Student: Which surface of the target does this binder cover? The target is a CRAL/TRIO N-terminal domain-containing protein from rosids, and the binder is an 87-residue minibinder.

Target: MFRWRNNTSHDQENDSVQHESKINELKAAIGPLSGRSLQYCTDACFRRYLDARNWNVDKAKKMLEETIRWRSAYKPEEICWHEVAVEGETGKIYRANFHDRQGRTVLILRPGMQNTKSIDNQMRHLTYLIENAVLNLPESQEQMAWLIDFTGVVHKQHSTHKISS

Starting binder: MTLHERLTALVDEIREHIPIDDPIQFTNPDPDADVVYATVQFLGYRIRFVIVPTPADPRAALLDMLSDPDNPDDYEAALAIVRAVEQ

Here is the predicted structure of the unmutated complex.
């Protein structure tokens, strides 16, 4: 019987050993981390990036390095509410008080309720809420949901929109 | 603009500021659909986009999106989302 030649329990154990080996390989490839990068790069984080790249260490390394570089420069975890409170006044982006049926944290976006002009401040507000959404994820959940209501959004294909953005 | 185009424009604007690793993957490509489903890989997380059309009745559109005959709890989840949107 061909199925019996491929012991499923043994294959799962070998996959688990291979995955742990690749996690350690990615850790070594990323190198020493400190401060906020060390806090971000948990074993769950390494596993998440490997999974996103079909367990290819070189590709996962490239993706994670881009994240680390961005987080080191932008410091998303340091954004405080008072910085972005004006952005939040219309409810254009907020975290729902529920998870969807698969346990995902839900962000609700209503871009037609845009109340400000600074793209940098708008992105800091979004980033603040993404950090909050990640903290609200159930253990082992690696997905989130964005529910987007485009009611009232001005069409951006006019040439003047290009200039203003 | 179609909802696919609106979501693409939003993600492109975000991508100028925050790393978004992959192209958007639309799982319901029918342009006549009342609701758009898509995913993107973002900071190692998979984000599932659920796009409400520009509707006269956003509650009805959300309920259609979330009504799965194989999951009897979808109606309550859809209502919760509609209430959150209407705040």
């Amino acid at each position: 019987m061909f199925r019996w030649r491929n012991n499923t329990s043994h294959d799962q154990e070998n996959d688990s050993v291979q995955h742990e080996s690749k996690i350690n390989e990615l850790k070594a490839a990323i190198g020493p981390l400190s401060g906020r990068s060390l806090q971000y790069c948990t074993d769950a984080c390494f596993r998440r990036y490997l999974d996103a790249r079909n367990w290819n260490v070189d590709k996962a390394k490239k993706m994670l390095e881009e994240t680390i570089r961005w987080r080191s420069a932008y410091k998303p975890e340091e954004i405080c509410w008072h910085e972005v409170a004006v952005e939040g006044e219309t409810g254009k982006i907020y975290r729902a008080n529920f998870h969807d049926r698969q346990g995902r944290t839900v962000l609700i976006l209503r871009p037609g309720m845009q109340n400000t002009k600074s793209i940098d401040n708008q992105m800091r507000h979004l980033t603040y809420l993404i950090e909050n959404a990640v903290l609200n994820l159930p253990e082992s959940q690696e997905q989130m949901a964005w529910l987007i209501d485009f009611t009232g959004v001005v069409h951006k294909q006019h040439s003047t929109h290009k200039i203003s953005s | 603009m179609t909802l696919h185009e609106r979501l693409t424009a939003l993600v492109d604007e975000i991508r100028e500021h925050i790393p978004i690793d992959d192209p958007i993957q639309f799982t319901n490509p029918d342009p006549d659909a009342d609701v758009v489903y898509a995913t993107v890989q973002f900071l190692g997380y998979r984000i599932r986009f659920v796009i409400v059309p520009t509707p006269a009745d956003p509650r009805a559109a959300l309920l259609d999106m979330l009504s799965d005959p194989d999951n009897p709890d979808d109606y309550e989840a859809a209502l919760a989302i509609v209430r959150a949107v209407e705040q």

Tutor: It covers a strand edge, around target M144, W146 and I148, and the largely hydrophobic face of nearby helices, including W70, M123 and I130. The binder's second strand pairs with that edge through backbone hydrogen bonds. The structures and binding outcomes here are all predictions, with no affinity measurements behind them.

Student: Binder Q87, at the chain's end, grazes target R110. What is the predicted binding consequence of Q87R?

Tutor: None. R87 finds no lasting partner, which suggests this position contributes little. The starting design remains the running best.

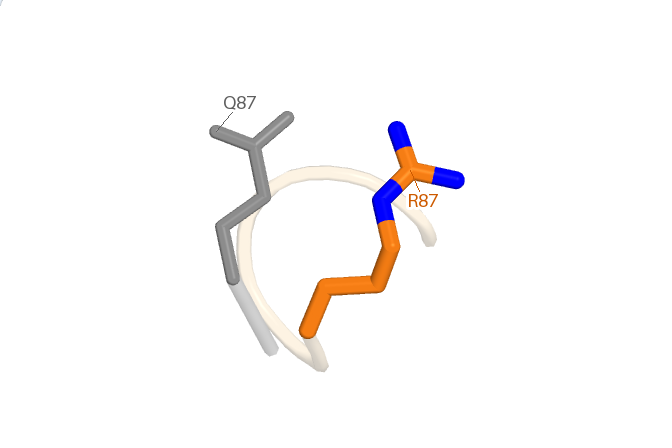
Binder swap Q87R, with the old side chain gray and the new one orange; target residues, blue in other close-ups, are too distant to be drawn. Here and below, any dashes link polar atoms that lie close in one sampled model; some don't hold up in repeat predictions, and the text doesn't count them.

Student: Binder I18 rests on target W70, P53 brushes target D149 and T151, and L62 lies against target L147. What do you predict for engagement with I18L+P53Q+L62Y?

Tutor: Probably no change. In the binder's loops, L18 adds target Y74 and L126, and Q53 meets target F150, while binder Y62 keeps only a faint contact with target L147. Gains and losses may cancel, and the candidate is set aside.

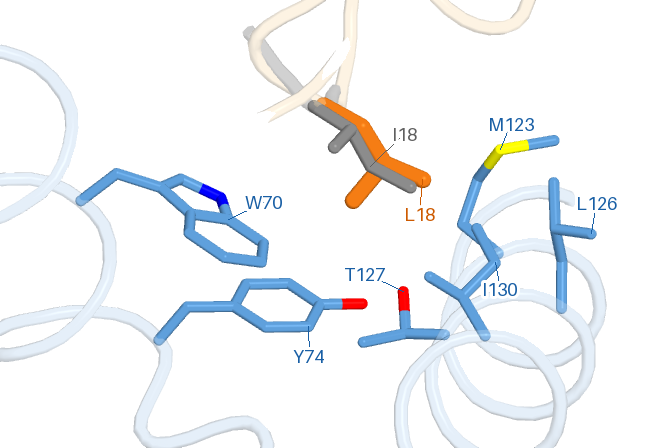
Binder swap I18L among target W70, Y74, M123, L126, T127 and I130.

Student: Binder R48, in the second strand, pairs its backbone with target M144 and W146 and sits near target R104. Would R48H hurt the binder's grip?

Tutor: No, it is predicted to improve it. H48 keeps the backbone pairing, and it nestles against target R104 and Q143, hydrogen bonding to both. A shorter, mostly neutral side chain probably relieves the repulsion between arginines while supplying a polar partner. This candidate becomes the running best.

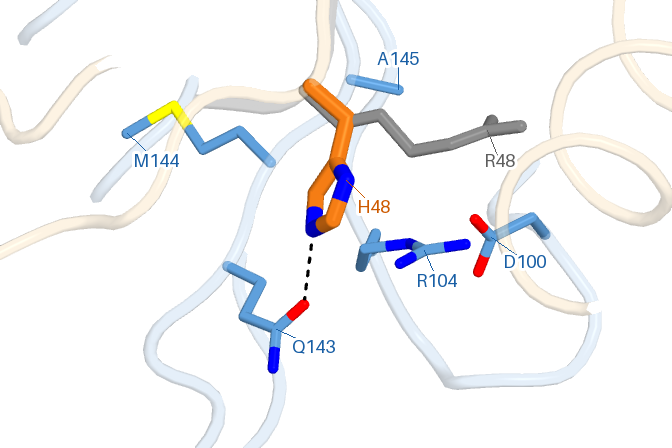
Binder swap R48H with target D100, R104, Q143, M144 and A145.

Student: So binder H48 bonds to target R104 and Q143, while binder D73 and Q87 have no stable contacts. How does H48F+D73S+Q87H stack up against the running best?

Tutor: Behind it in predicted binding. F48 retains the backbone pairing and still touches target R104, but a phenyl ring cannot make histidine's hydrogen bonds. Since binder S73 and H87 stay clear of the target, that loss is the likeliest cause, though the swaps are not separated.

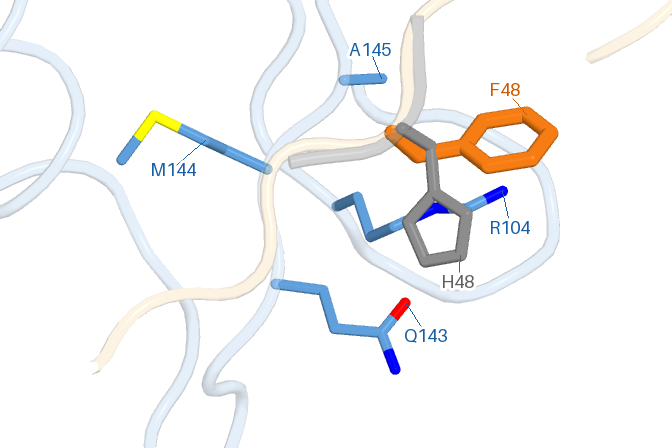
Binder swap H48F with target R104, Q143, M144 and A145.

Student: Binder I51 sits against target I148 and F150, P53 skims target D149 and T151, and E76 has no steady partner. What is your forecast for I51W+P53H+E76T?

Tutor: Decline. W51 reaches the same partners as isoleucine, while H53 and T76 hold on to nothing. Tryptophan may be too bulky for this strand position, but the contacts do not settle the cause.

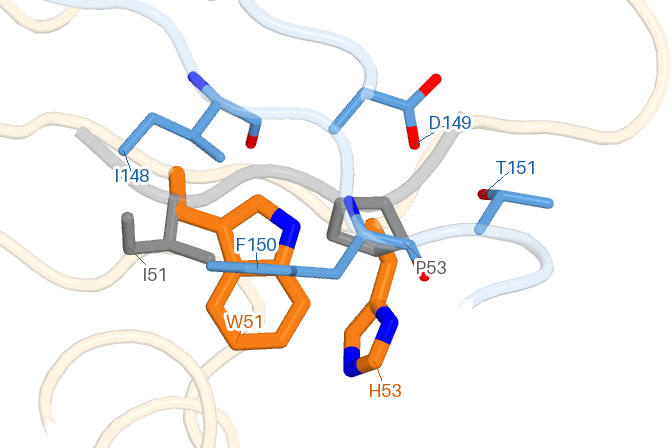
Binder swaps I51W and P53H with target I148, D149, F150 and T151.

Student: Binder F49 lies on target W146 and I148, while I81 and A84, in the third helix, have no steady contact in the running best. What should F49Y+I81V+A84F do to engagement?

Tutor: It is expected to weaken it. Y49 keeps the same neighbours, V81 grazes target F98 and L147, and F84 reaches target Y94 and I108. A hydroxyl in a hydrophobic spot may cost more than the added contacts repay, although this candidate alone cannot assign blame.

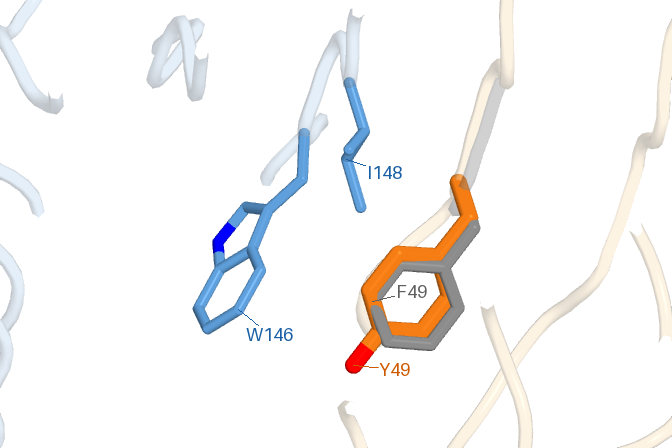
Binder swap F49Y beside target W146 and I148.

Student: Binder P53, in the loop after the second strand, only brushes target D149 and T151. Would P53D loosen the grip?

Tutor: No, predicted binding holds steady. D53 meets target F150, and binder V52 gains a backbone hydrogen bond to that residue, while binder R46 loses contact with target Q143. The loop seems to tolerate the swap without profiting, so proline stays.

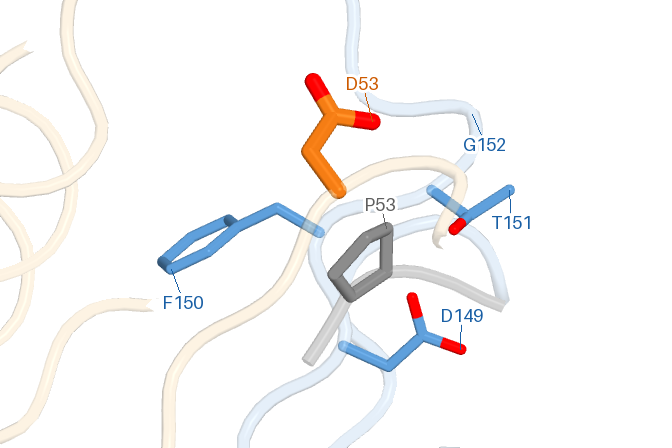
Binder swap P53D with target D149, F150, T151 and G152.

Student: Back at binder F49, on target W146 and I148, how does F49E compare with the running best?

Tutor: Far behind it, by prediction. E49 touches target W146 but loses I148, and neighbouring binder H48 loses its hydrogen bonds to target R104 and Q143. Burying a carboxylate against hydrophobic side chains is costly, and here it probably unsettles the adjacent polar contacts too.

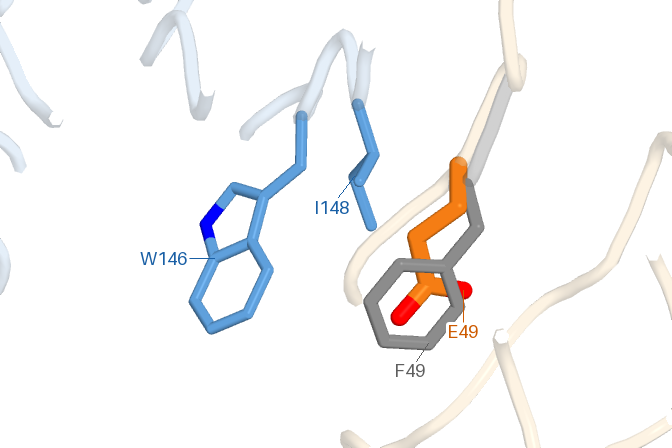
Binder swap F49E beside target W146 and I148.

Student: Binder D21, in a loop, touches target M63 and lies near the like charge of target E66. What effect on binding is expected from D21G?

Tutor: None. Glycine removes the charge but also gives up the contact with target M63. Those effects may offset each other, or both may be minor. The swap is not kept.

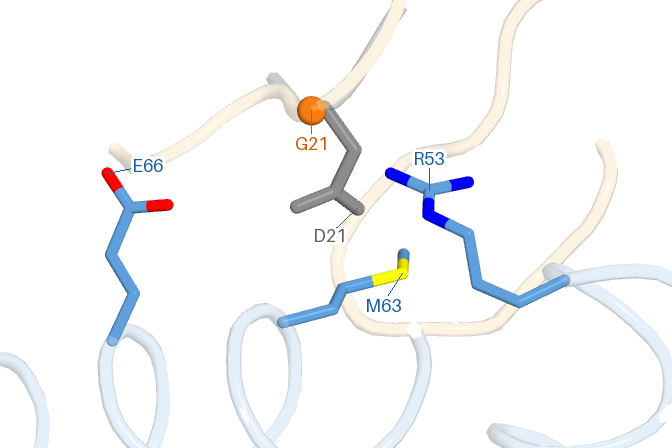
Binder swap D21G with target R53, M63 and E66.

Student: In the binder's first helix, L10 presses on target I148 and F150 and L7 just reaches them. Binder R83 has no steady partner. What is the prediction for L7F+L10M+R83V?

Tutor: Probably weaker engagement. F7 contacts target I148, M10 contacts target L109 and I148, and V83 stays unengaged. Neither first-helix position now touches target F150, which might matter, but contacts are also gained elsewhere, so the explanation is uncertain.

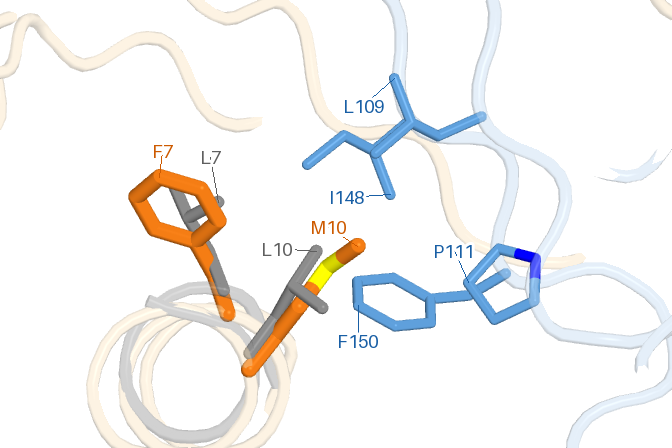
Binder swaps L10M and L7F with target L109, P111, I148 and F150.

Student: Would F49Y by itself hurt the grip, where the binder's phenylalanine meets target W146 and I148?

Tutor: Yes, it is predicted to weaken binding. Y49 keeps both partners, but the binder shifts on the target and its F42 loses contact with target W146. The hydroxyl is the only difference. Together with the glutamate result, that suggests this site prefers a wholly nonpolar side chain.

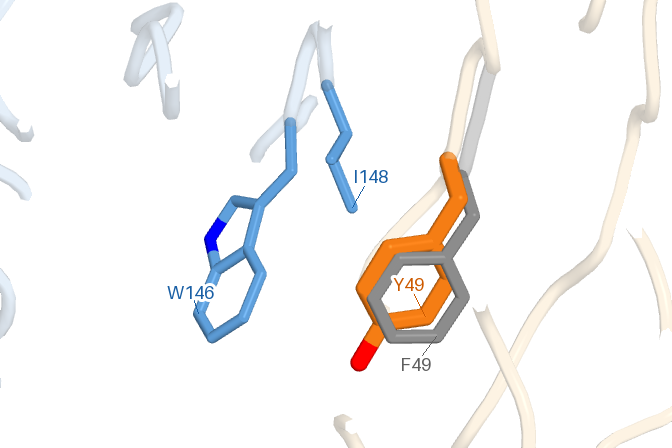
The single binder swap F49Y with target W146 and I148.

Student: Binder F42, in the first strand, leans on target I130 and W146, while binder P58 and S67 have no lasting contacts. Where does F42L+P58L+S67V stand against the running best?

Tutor: Ahead of it in predicted binding. L42 keeps both partners, L58 in the second helix reaches target L147, and V67 grazes target R101. Binder D64 adds a backbone hydrogen bond to target R101, M65 meets target D100, and L3 meets target F150. The second helix may be settling closer, though no single swap can take the credit. All three join R48H in the running best.

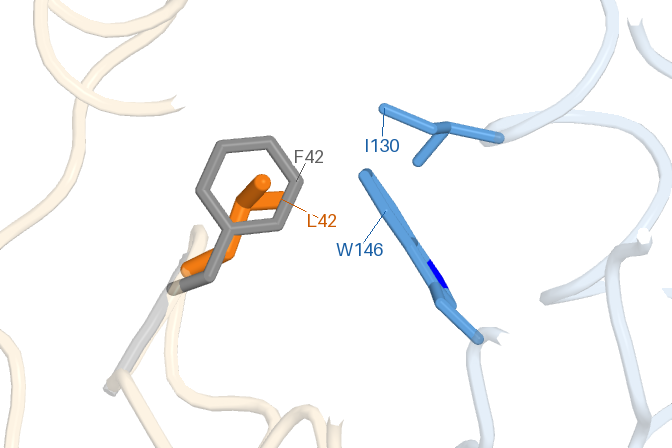
Binder swap F42L with target I130 and W146.

Student: Binder T54 is a loop residue without a steady partner. What verdict describes the predicted consequence of T54S?

Tutor: None. S54 lightly touches target T151, and the salt bridge from binder D22 to target R53 drops out. Threonine's methyl group appears to matter little here, and the running best is unchanged.

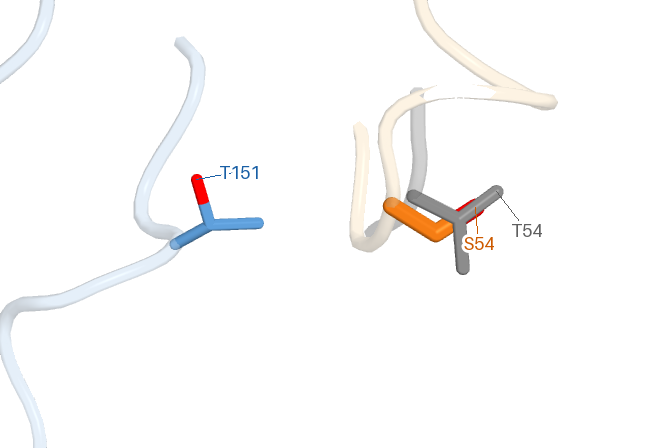
Binder swap T54S near target T151.

Student: Binder I47 lies against target M144 and W146, and L66 against target F98. Binder V85 touches target I108 and makes a backbone hydrogen bond to target R110. How should I47H+L66A+V85S affect engagement?

Tutor: The prediction is weaker engagement. H47 keeps its partners and adds a hydrogen bond to target W146, but A66 hardly reaches target F98 and S85 lets go. Binder L42 also loses target W146. Each swap reduces hydrophobic surface, a plausible shared cause, though their separate costs are unknown.

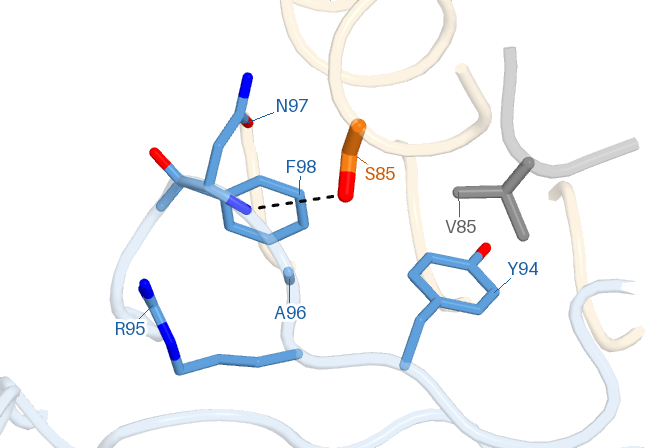
Binder swap V85S, with the old binder laid onto the new pose, near target Y94, R95, A96, N97 and F98.

Student: Binder Y45 hydrogen bonds to target R48 and lies among target V134, L137, E142 and M144. Binder A61 skims target L147, and V85 holds target I108 and R110. Would Y45F+A61Y+V85E hurt the grip?

Tutor: Yes, modelled binding weakens. F45 keeps its neighbours but lacks the hydroxyl that bonds to target R48, and Y61 still only skims target L147. E85 trades valine's contacts for target A96, N97 and F98, hydrogen bonding to N97. Either the missing hydroxyl or that trade could be responsible.

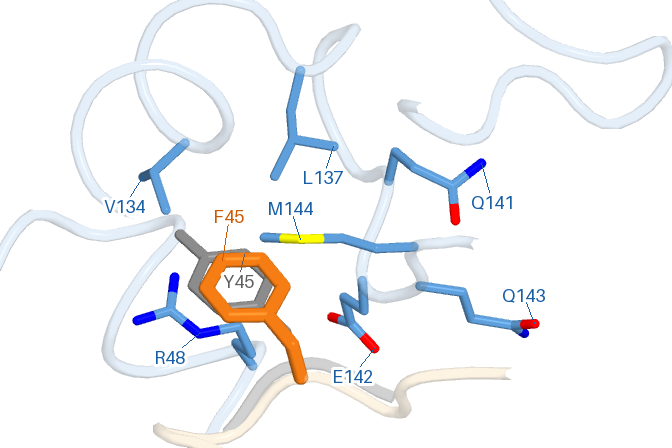
Binder swap Y45F with target R48, V134, L137, E142 and M144.

Student: Which design comes out best overall?

Tutor: The one carrying F42L+R48H+P58L+S67V. It is predicted to bind far better than the start, and its interface is modelled with confidence.

Its sequence: MTLHERLTALVDEIREHIPIDDPIQFTNPDPDADVVYATVQLLGYRIHFVIVPTPADLRAALLDMLVDPDNPDDYEAALAIVRAVEQ

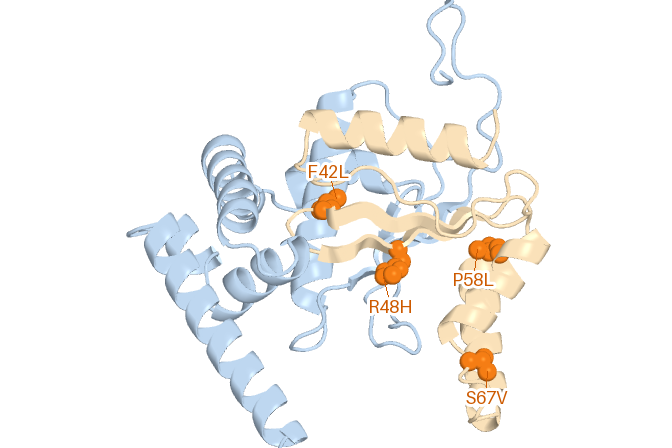
The whole final complex, with the target pale blue, the binder pale orange and the side chains that differ from the start as orange spheres.

Student: What does this target want from a binder?

Tutor: The predictions favor a binder strand paired along target E142 to I148, with hydrophobic side chains at binder 47, 49 and 51 covering target M144, W146, I148 and F150. The clearest preferences come from single swaps: phenylalanine over tyrosine or, above all, glutamate at binder 49, and hydrogen-bonding histidine over arginine at binder 48, beside target R104.

With less certainty, because those swaps come in groups, they favor tyrosine at binder 45 and aliphatic side chains at binder 10, 42, 58, 66 and 85. Binder 21, 53, 54 and 87 tolerate their single swaps without gain. What the predictions discourage is polar groups on the patch formed by target W146 and I148, positive charge next to target R104, and probably trimming the hydrophobic contacts that flank the paired strand.